# A nanobody against the helix and strand face of RelE

The nanobody covers a surface of the addiction module toxin RelE where a β-strand runs beside a helix. The helix has acidic residues toward one end, and hydrophobic side chains line the groove between it and the strand. All structures and binding changes described here come from computation, and none is a laboratory measurement.

Target sequence: MSYKIETIPVFDKQVKKLSKKHTSFKDDLTELALSLNEVPTQGIPLGNDCYKIRMAITSKGKGKSKGARLITHIYFSGEIIYMLYVFDKSEIENISPKKIKELLSYISR

Starting nanobody: QVQLVESGGGLVQAGGSLRLSCGASGTSGEIEYMGWYRQASGKQRELVASILLSGRTNYADSVKGRFTISRDNAKNTVYLQMNSLKPEDTAVYYCKALIYVDGVFEFYWGQGTQVTVSS

The predicted pose of the binder on its target:
């Protein structure tokens, strides 16, 4: 029993940016997507069924602590994982609760 | 409409070889991940080998040195070369693909192909 994985346009824009900057980024994201397909709830809870997941950017060679952060929202009753945002930890320290609420507004309810 | 079709399964004596193929149809786009999984009777499905679009591979410990995964981008096909086969390799082998398109990660499974290794 596996959750569907969907993204929002803001996430897709970030993937495009990071993929241009980091040669491994699409591979790293693909591996995370496969992991989420098997285990939907991962990372540190942020409230509103949102989670922050640490993800290595393999081409940086510095492990997960210095890699990317990926924000999910889990719609349990519909069995959907929304990938809301992804950022390089070295460029953005963290993401605000206000930003998370903004990102959630892109999901149809 | 993406469809995955496995072929190359069959009956083979221990120590023999088989080559499995998984062809993807219904897309001209890139397939981010293709993997081979197997399920023996009464057991859980397990990863055997996988390959990313970049060529990065991963293998289960039980098949390292005996199995080789490769892909032919021109044919949109992934192969599993299985050498030095053992009776414990007997299983239904499934192909799995991951495609990322238009804001969706889509996961596909093939129907499976039987591999039987006799002693």
């Amino acid at each position: 029993m596996s959750y569907k994985i969907e993204t929002i346009p803001v996430f897709d824009k970030q993937v495009k940016k990071l993929s241009k900057k980091h040669t491994s980024f699409k591979d790293d994201l693909t591996e995370l997507a496969l992991s989420l397909n098997e285990v939907p709830t991962q990372g540190i809870p942020l409230g509103n069924d949102c989670y922050k997941i640490r993800m290595a950017i393999t081409s940086k060679g510095k492990g997960k602590s210095k890699g990317a952060r990926l924000i999910t929202h889990i719609y349990f009753s519909g069995e959907i994982i929304y990938m809301l945002y992804v950022f390089d930890k070295s460029e953005i320290e963290n993401i605000s609760p206000k930003k998370i609420k903004e990102l959630l507004s892109y999901i149809s309810r | 409409q993406v469809q995955l079709v496995e072929s190359g399964g069959g009956l083979v004596q221990a120590g023999g070889s088989l080559r499995l193929s998984c062809g993807a149809s219904g897309t001209s786009g890139e397939i981010e991940y293709m993997g081979w999984y197997r399920q023996a009777s009464g057991k859980q499905r397990e990863l055997v080998a996988s390959i990313l679009l970049s060529g990065r591979t991963n293998y289960a410990d039980s098949v390292k040195g005996r199995f080789t995964i490769s892909r032919d981008n021109a044919k949109n096909t992934v192969y599993l070369q299985m050498n030095s086969l053992k009776p414990e390799d007997t299983a239904v082998y499934y192909c799995k693909a991951l495609i990322y398109v238009d804001g969706v990660f889509e996961f596909y499974w093939g129907q499976g192909t039987q591999v039987t290794v006799s002693s």

Residues are numbered sequentially along each chain, not by an antibody scheme. In the starting model, the binder's CDR3 pairs with the target strand at I5 and T7, CDR2 lies over target D27 to E31, and CDR1 meets target L34. Each round makes substitutions in the best design so far and is compared with it.

## CDR3 along the target strand

In round 1, Y100F is predicted to be beneficial for binding. The binder's tyrosine hydrogen bonds to target D12, whereas phenylalanine, lacking the hydroxyl, rests against target T7. Nonpolar contact with the strand may be worth more here than a hydrogen bond that competes with water. Y100F is carried forward.

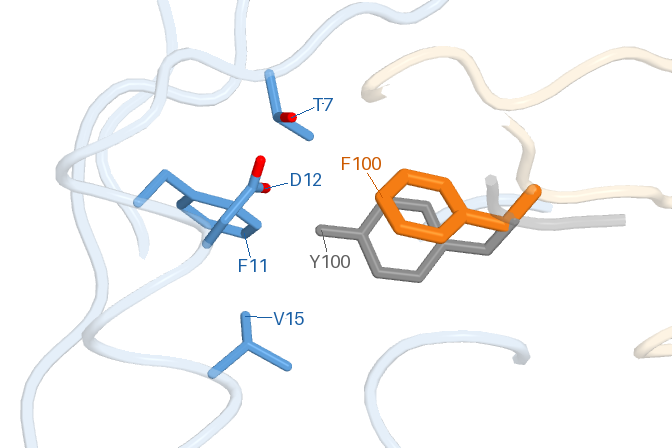
Y100F beside target T7, F11, D12 and V15, with the old side chain in gray, the new one in orange and target residues in blue. The close-ups each come from a single predicted structure, whose polar contacts are dashed; the description keeps to bonds found in a majority of the models.

In round 2, Y33N/G103L has a neutral influence on modelled binding. Asparagine touches target L34 as tyrosine does. Leucine keeps glycine's backbone hydrogen bonds to target T7 and adds contact with P9, while binder L52 reaches target E31. The added contact brings no net benefit, and neither substitution is kept.

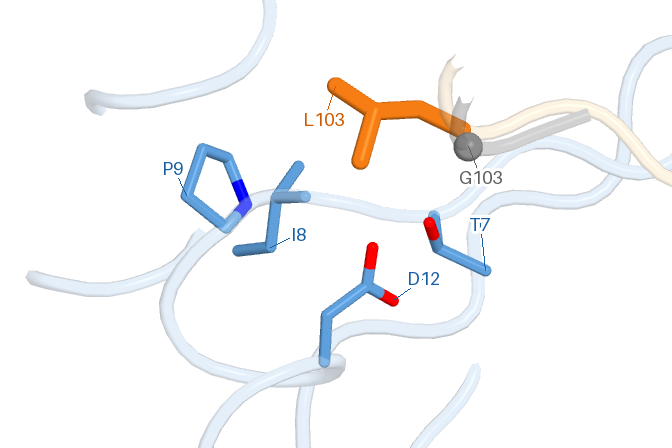
G103L with target T7, I8, P9 and D12.

Round 3 tries F105W, and here it lowers predicted binding. Both rings sit among target I5, L29, A33 and M83, with the backbone bonded to I5, but tryptophan gives up contact with T7. Binder F100 also loses target T7, and binder L52 loses target T30. In this design the larger ring may unsettle its neighbors, and F105 stays.

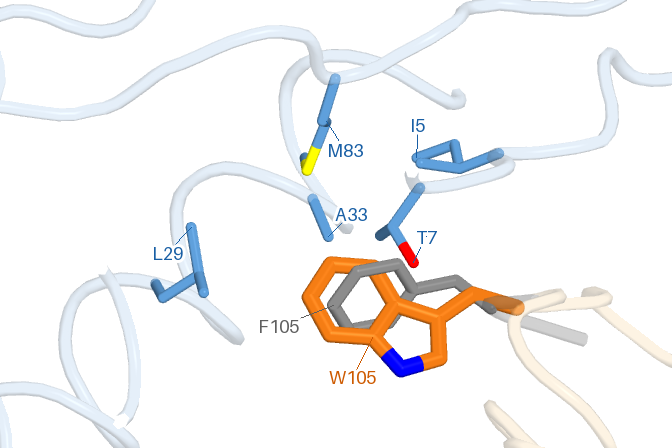
F105W among target I5, T7, L29, A33 and M83.

The computed effect of Y33N/F105L in round 4 is a large drop in binding relative to the best design so far. N33 still meets target L34, but leucine holds only I5, leaving T7, L29, A33 and M83. Binder F100 and F107 lose contacts too, and a new salt bridge from binder E106 to target K4 does not compensate. Since Y33N is tolerated in round 2, an underfilled groove is the likelier cause, though F105L is not tested alone.

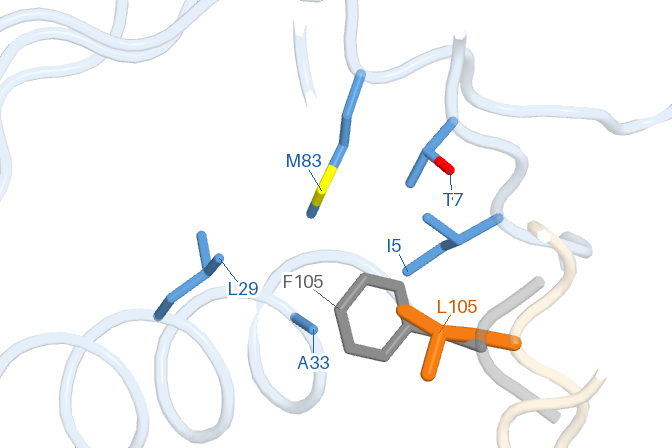
F105L among target I5, T7, L29, A33 and M83.

## The rim of the interface

Round 5 sets E32N/G103S against the best design so far, and the better predicted binder is the variant. Binder E32 only grazes target T30, while asparagine settles against it and removes a negative charge near the acidic helix. Serine keeps the backbone bonds to target T7, leans on that residue and hydrogen bonds to D12. Binder L52 gains target E31, although some contacts lapse, including the bond from binder K96 to target N37. Either substitution could account for the gain, and both are carried forward.

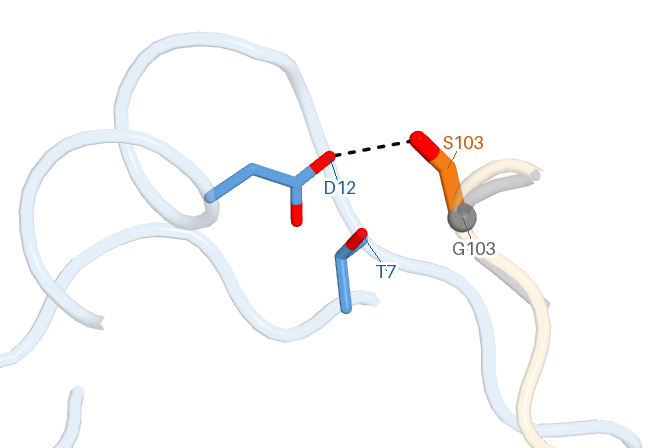
G103S with target T7 and D12.

With G29A/S54L, in round 6, binding is expected to be essentially untouched. Binder position 29 makes no lasting contact in either form. Leucine gives up serine's side-chain hydrogen bond to target D27, keeps the backbone one and lies against S24 and D27. The exchanges may roughly cancel, and the pair is not kept.

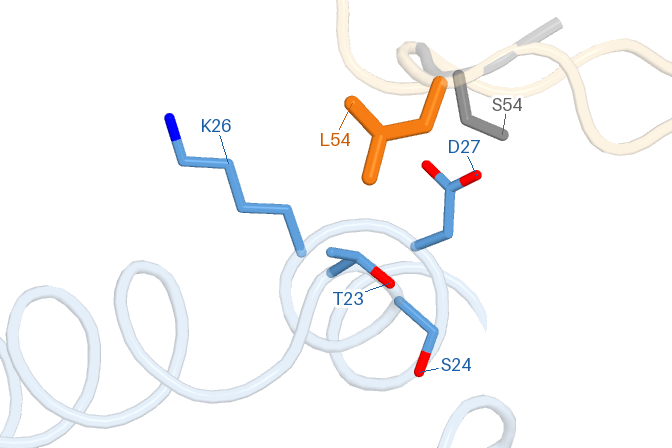
S54L with target T23, S24, K26 and D27.

For predicted binding, N58K in round 7 is inconsequential. The binder's asparagine has no stable partner, while lysine forms a salt bridge with target E31. An ion pair at the rim may do little more than repay the cost of shedding water. N58 stays.

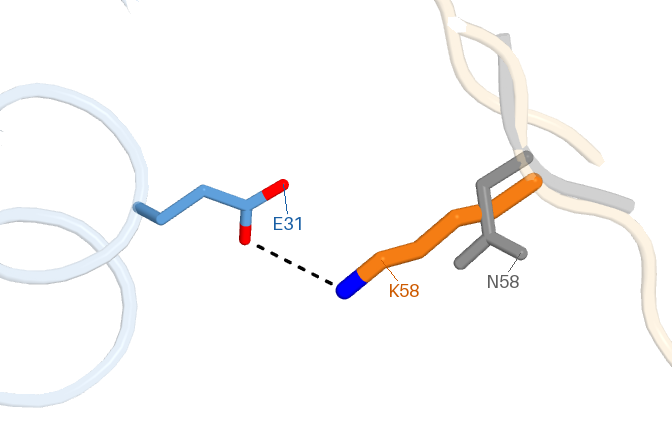
N58K with target E31.

## CDR3 over the groove and helix

In round 8, F100L/F107H within CDR3 disfavors binding in the model. Leucine only brushes target T7, where phenylalanine sits firmly. Histidine retains target N37 but loses the hydrophobic I5 and L34 that binder F107 covers. Both substitutions reduce nonpolar contact, which plausibly explains the decline, but their shares cannot be separated.

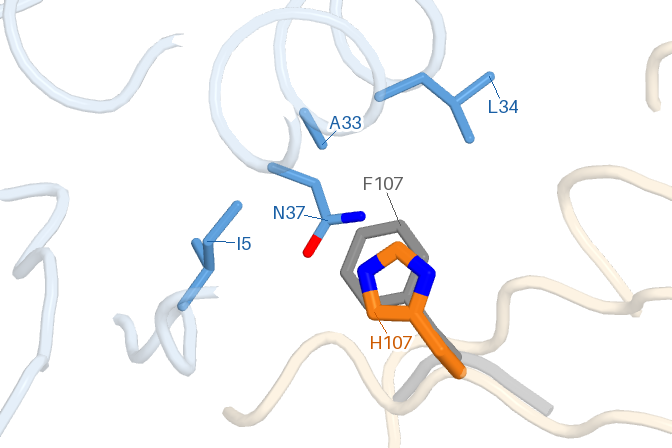
F107H with target I5, A33, L34 and N37.

Round 9 makes K96S, which lowers computed binding. The binder's lysine has only glancing contact with target L34 and N37, and serine has none that lasts. The other losses are indirect: binder F105 leaves target T7, and binder F107 leaves target I5. The long side chain may help hold CDR3 in position.

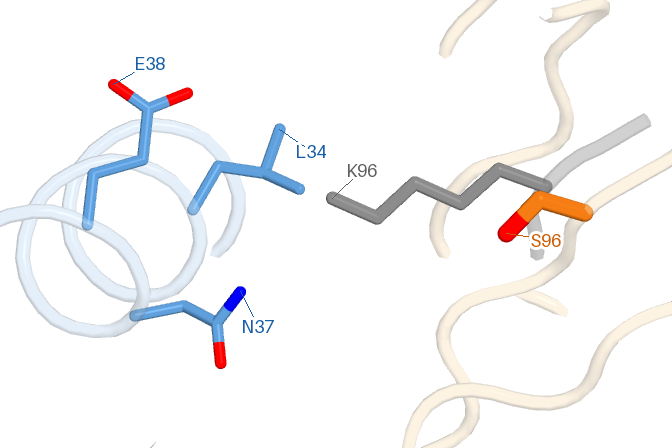
K96S with target L34, N37 and E38.

With L98N/F107P in round 10, predicted engagement of the target is reduced relative to the best design so far. Binder L98 lies against target T30 and L34, whereas asparagine merely skims L34 and N37. Proline loses the hold that F107 has on target I5, L34 and N37, and binder S103 and F105 also shed contacts. Lost hydrophobic surface and proline's constraint on the backbone could both contribute.

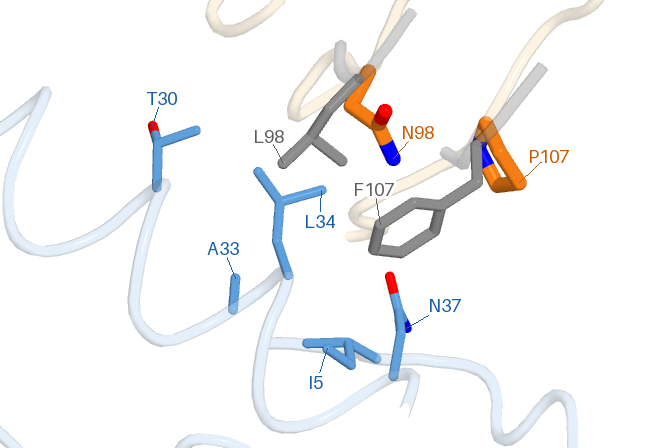
L98N/F107P with target I5, T30, A33, L34 and N37.

Between the best design so far and the D102N/F105W variant of round 11, the prediction favors the variant. Binder position 102 has no persistent contact before or after. Tryptophan keeps the backbone bond to target I5 and the contacts with I5, L29, A33 and M83, and trades T7 for T30.

F105W alone is unfavorable in round 3, where it does not reach target T30. The binder now has N32 and S103, and D102N removes a negative charge, so the difference could reflect the changed surroundings, D102N or both. Both substitutions are carried forward.

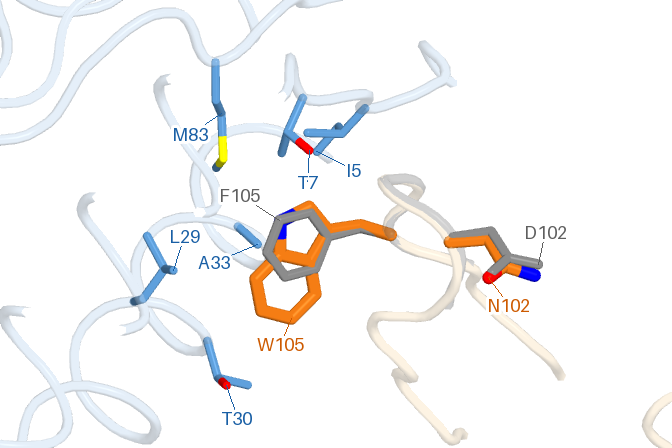
D102N/F105W with target I5, T7, L29, T30, A33 and M83.

## The acidic patch and the neighboring strand

With L52E/R56L, in round 12, binding is expected to be compromised. Binder L52 lies across target D27, T30 and E31, and glutamate brings a negative charge close to D27 and E31. Binder R56 forms salt bridges with target D28 and E31 and a hydrogen bond to T58, while leucine scarcely reaches D27. Charge repulsion is a plausible cause, though this round cannot separate it from the change at 56.

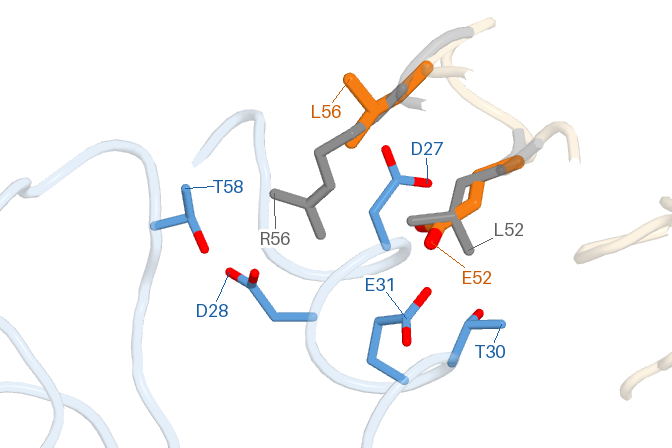
L52E/R56L with target D27, D28, T30, E31 and T58.

In round 13, Y33F/L52V is of little consequence for predicted binding. Phenylalanine meets target L34 as tyrosine does, suggesting that the hydroxyl is dispensable. The shorter valine keeps target D27 and lets go of T30 and E31, without adding charge. The pair is not kept.

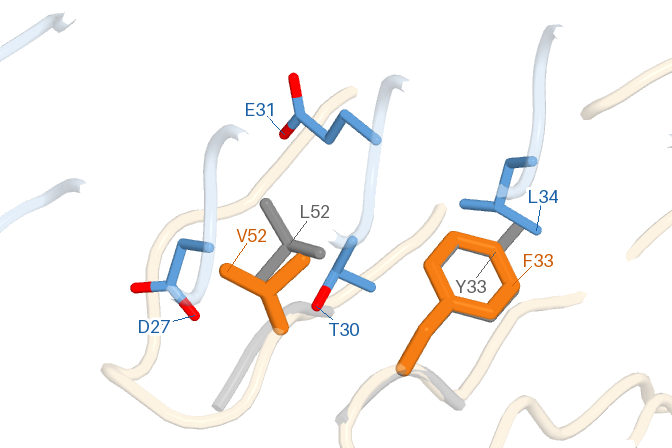
Y33F/L52V with target D27, T30, E31 and L34.

V104R, in round 14, has a neutral influence on computed binding. The binder's valine lightly touches target I5 and E6, and arginine lies along E6 and forms a salt bridge with it. As in round 7, a new ion pair brings no evident gain, so V104 stays.

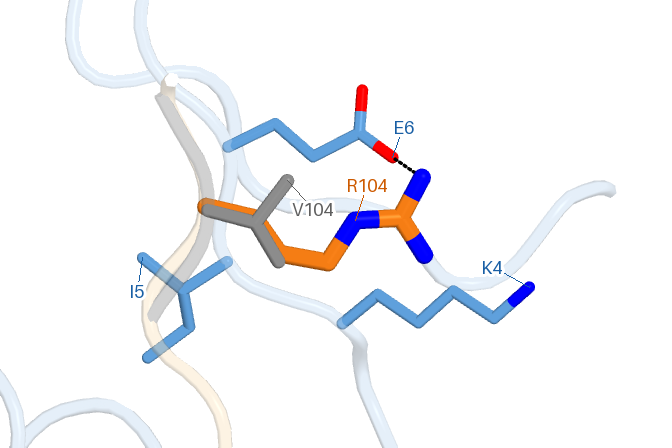
V104R with target K4, I5 and E6.

Round 15 tries S54A/W105Y, and modelled binding falls. Alanine bonds to target D27 through its backbone, in place of serine's side-chain bond. Tyrosine stays on the target strand at I5 and T7 but loses L29, T30, A33 and M83. Its hydroxyl may suit the hydrophobic groove poorly. Round 6 tolerates the loss of S54, which points toward W105Y without isolating it.

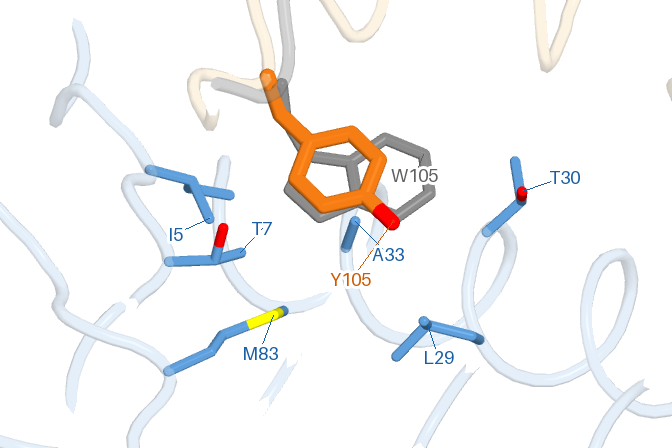
W105Y among target I5, T7, L29, T30, A33 and M83.

The predicted effect of L52I/V104F in round 16 is much weaker engagement than the best design so far. Isoleucine touches target D27, T30 and E31 just as leucine does, and phenylalanine makes firmer contact with target E6 than valine. These contacts do not explain so large a loss.

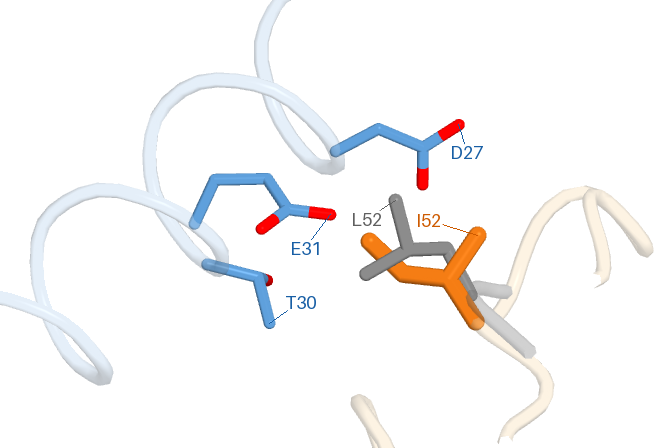
L52I with target D27, T30 and E31.

Round 17 compares R56M with the best design so far, and neither is clearly the better predicted binder. Methionine loses arginine's salt bridges to target D28 and E31 and its hydrogen bond to T58, and finds no stable replacement. Those interactions apparently add little net benefit, which makes L52E the stronger suspect in round 12. R56 stays.

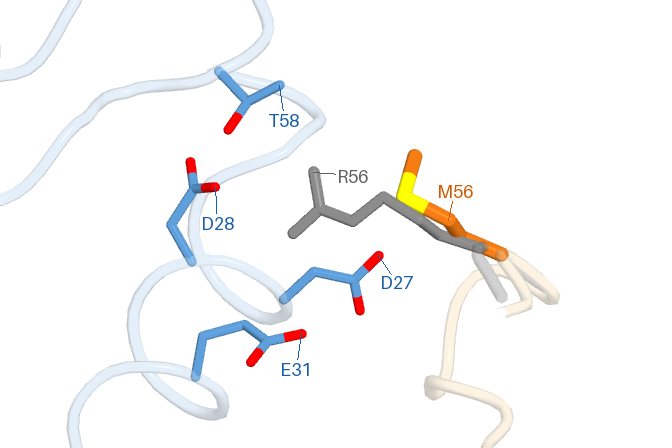
R56M with target D27, D28, E31 and T58.

With N32F, in round 18, binding is expected to be severely compromised. Phenylalanine keeps asparagine's contact with target T30 and adds K26. However, binder L52 loses target E31, and binder R56 loses its salt bridges to target D28 and E31. Given round 17, the broken bridges alone are unlikely to be the cause. They may instead signal that the bulky ring shifts CDR2 on the helix.

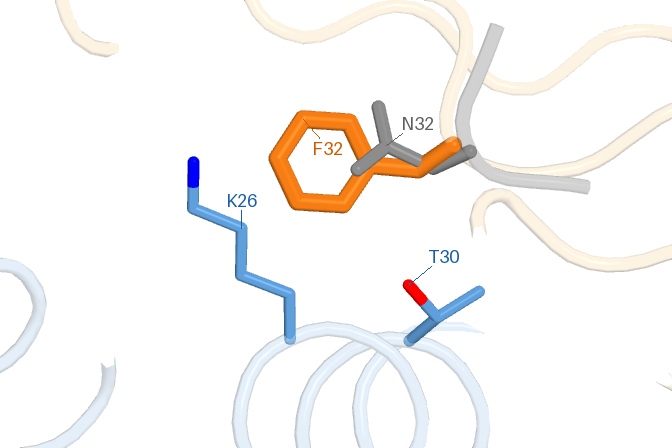
N32F with target K26 and T30.

## What this surface wants from a binder

The best design overall comes from round 11 and carries E32N/Y100F/D102N/G103S/F105W. Its predicted binding is far better than that of the starting nanobody, and its interface is modelled with confidence.

Final nanobody: QVQLVESGGGLVQAGGSLRLSCGASGTSGEINYMGWYRQASGKQRELVASILLSGRTNYADSVKGRFTISRDNAKNTVYLQMNSLKPEDTAVYYCKALIFVNSVWEFYWGQGTQVTVSS

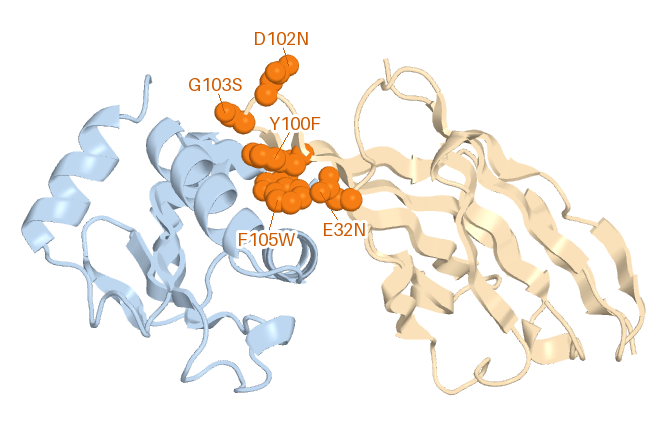
The whole final complex, with the target in pale blue, the binder in pale orange and side chains that differ from the start as orange spheres.

The predictions favor a CDR3 that pairs with target T7 and I5 through the backbone at binder positions 103 and 105, and covers the nearby surface with hydrophobic side chains. Position 105 needs phenylalanine or tryptophan, depending on the rest of the binder, to fill the groove of target I5, L29, A33 and M83. Around it, binder F100 covers target T7, while binder L98 and F107 cover target L34, with K96 apparently supporting the loop. The small polar residues N32 and S103 are favored as a pair, facing target T30 and D12 respectively. Over the acidic patch, leucine is the best-supported choice at binder position 52.

The predictions argue against a bulky ring at binder position 32 and against shortening K96 to serine. With less certainty, because the substitutions come in pairs, they also disfavor leucine or tyrosine at 105, smaller or more polar replacements for L98, F100 and F107, a negative charge at 52, and the combination L52I/V104F. Adding or removing salt bridges at binder positions 56, 58 and 104 changes little, so the modelled preference is chiefly for a paired strand and a well-filled hydrophobic groove.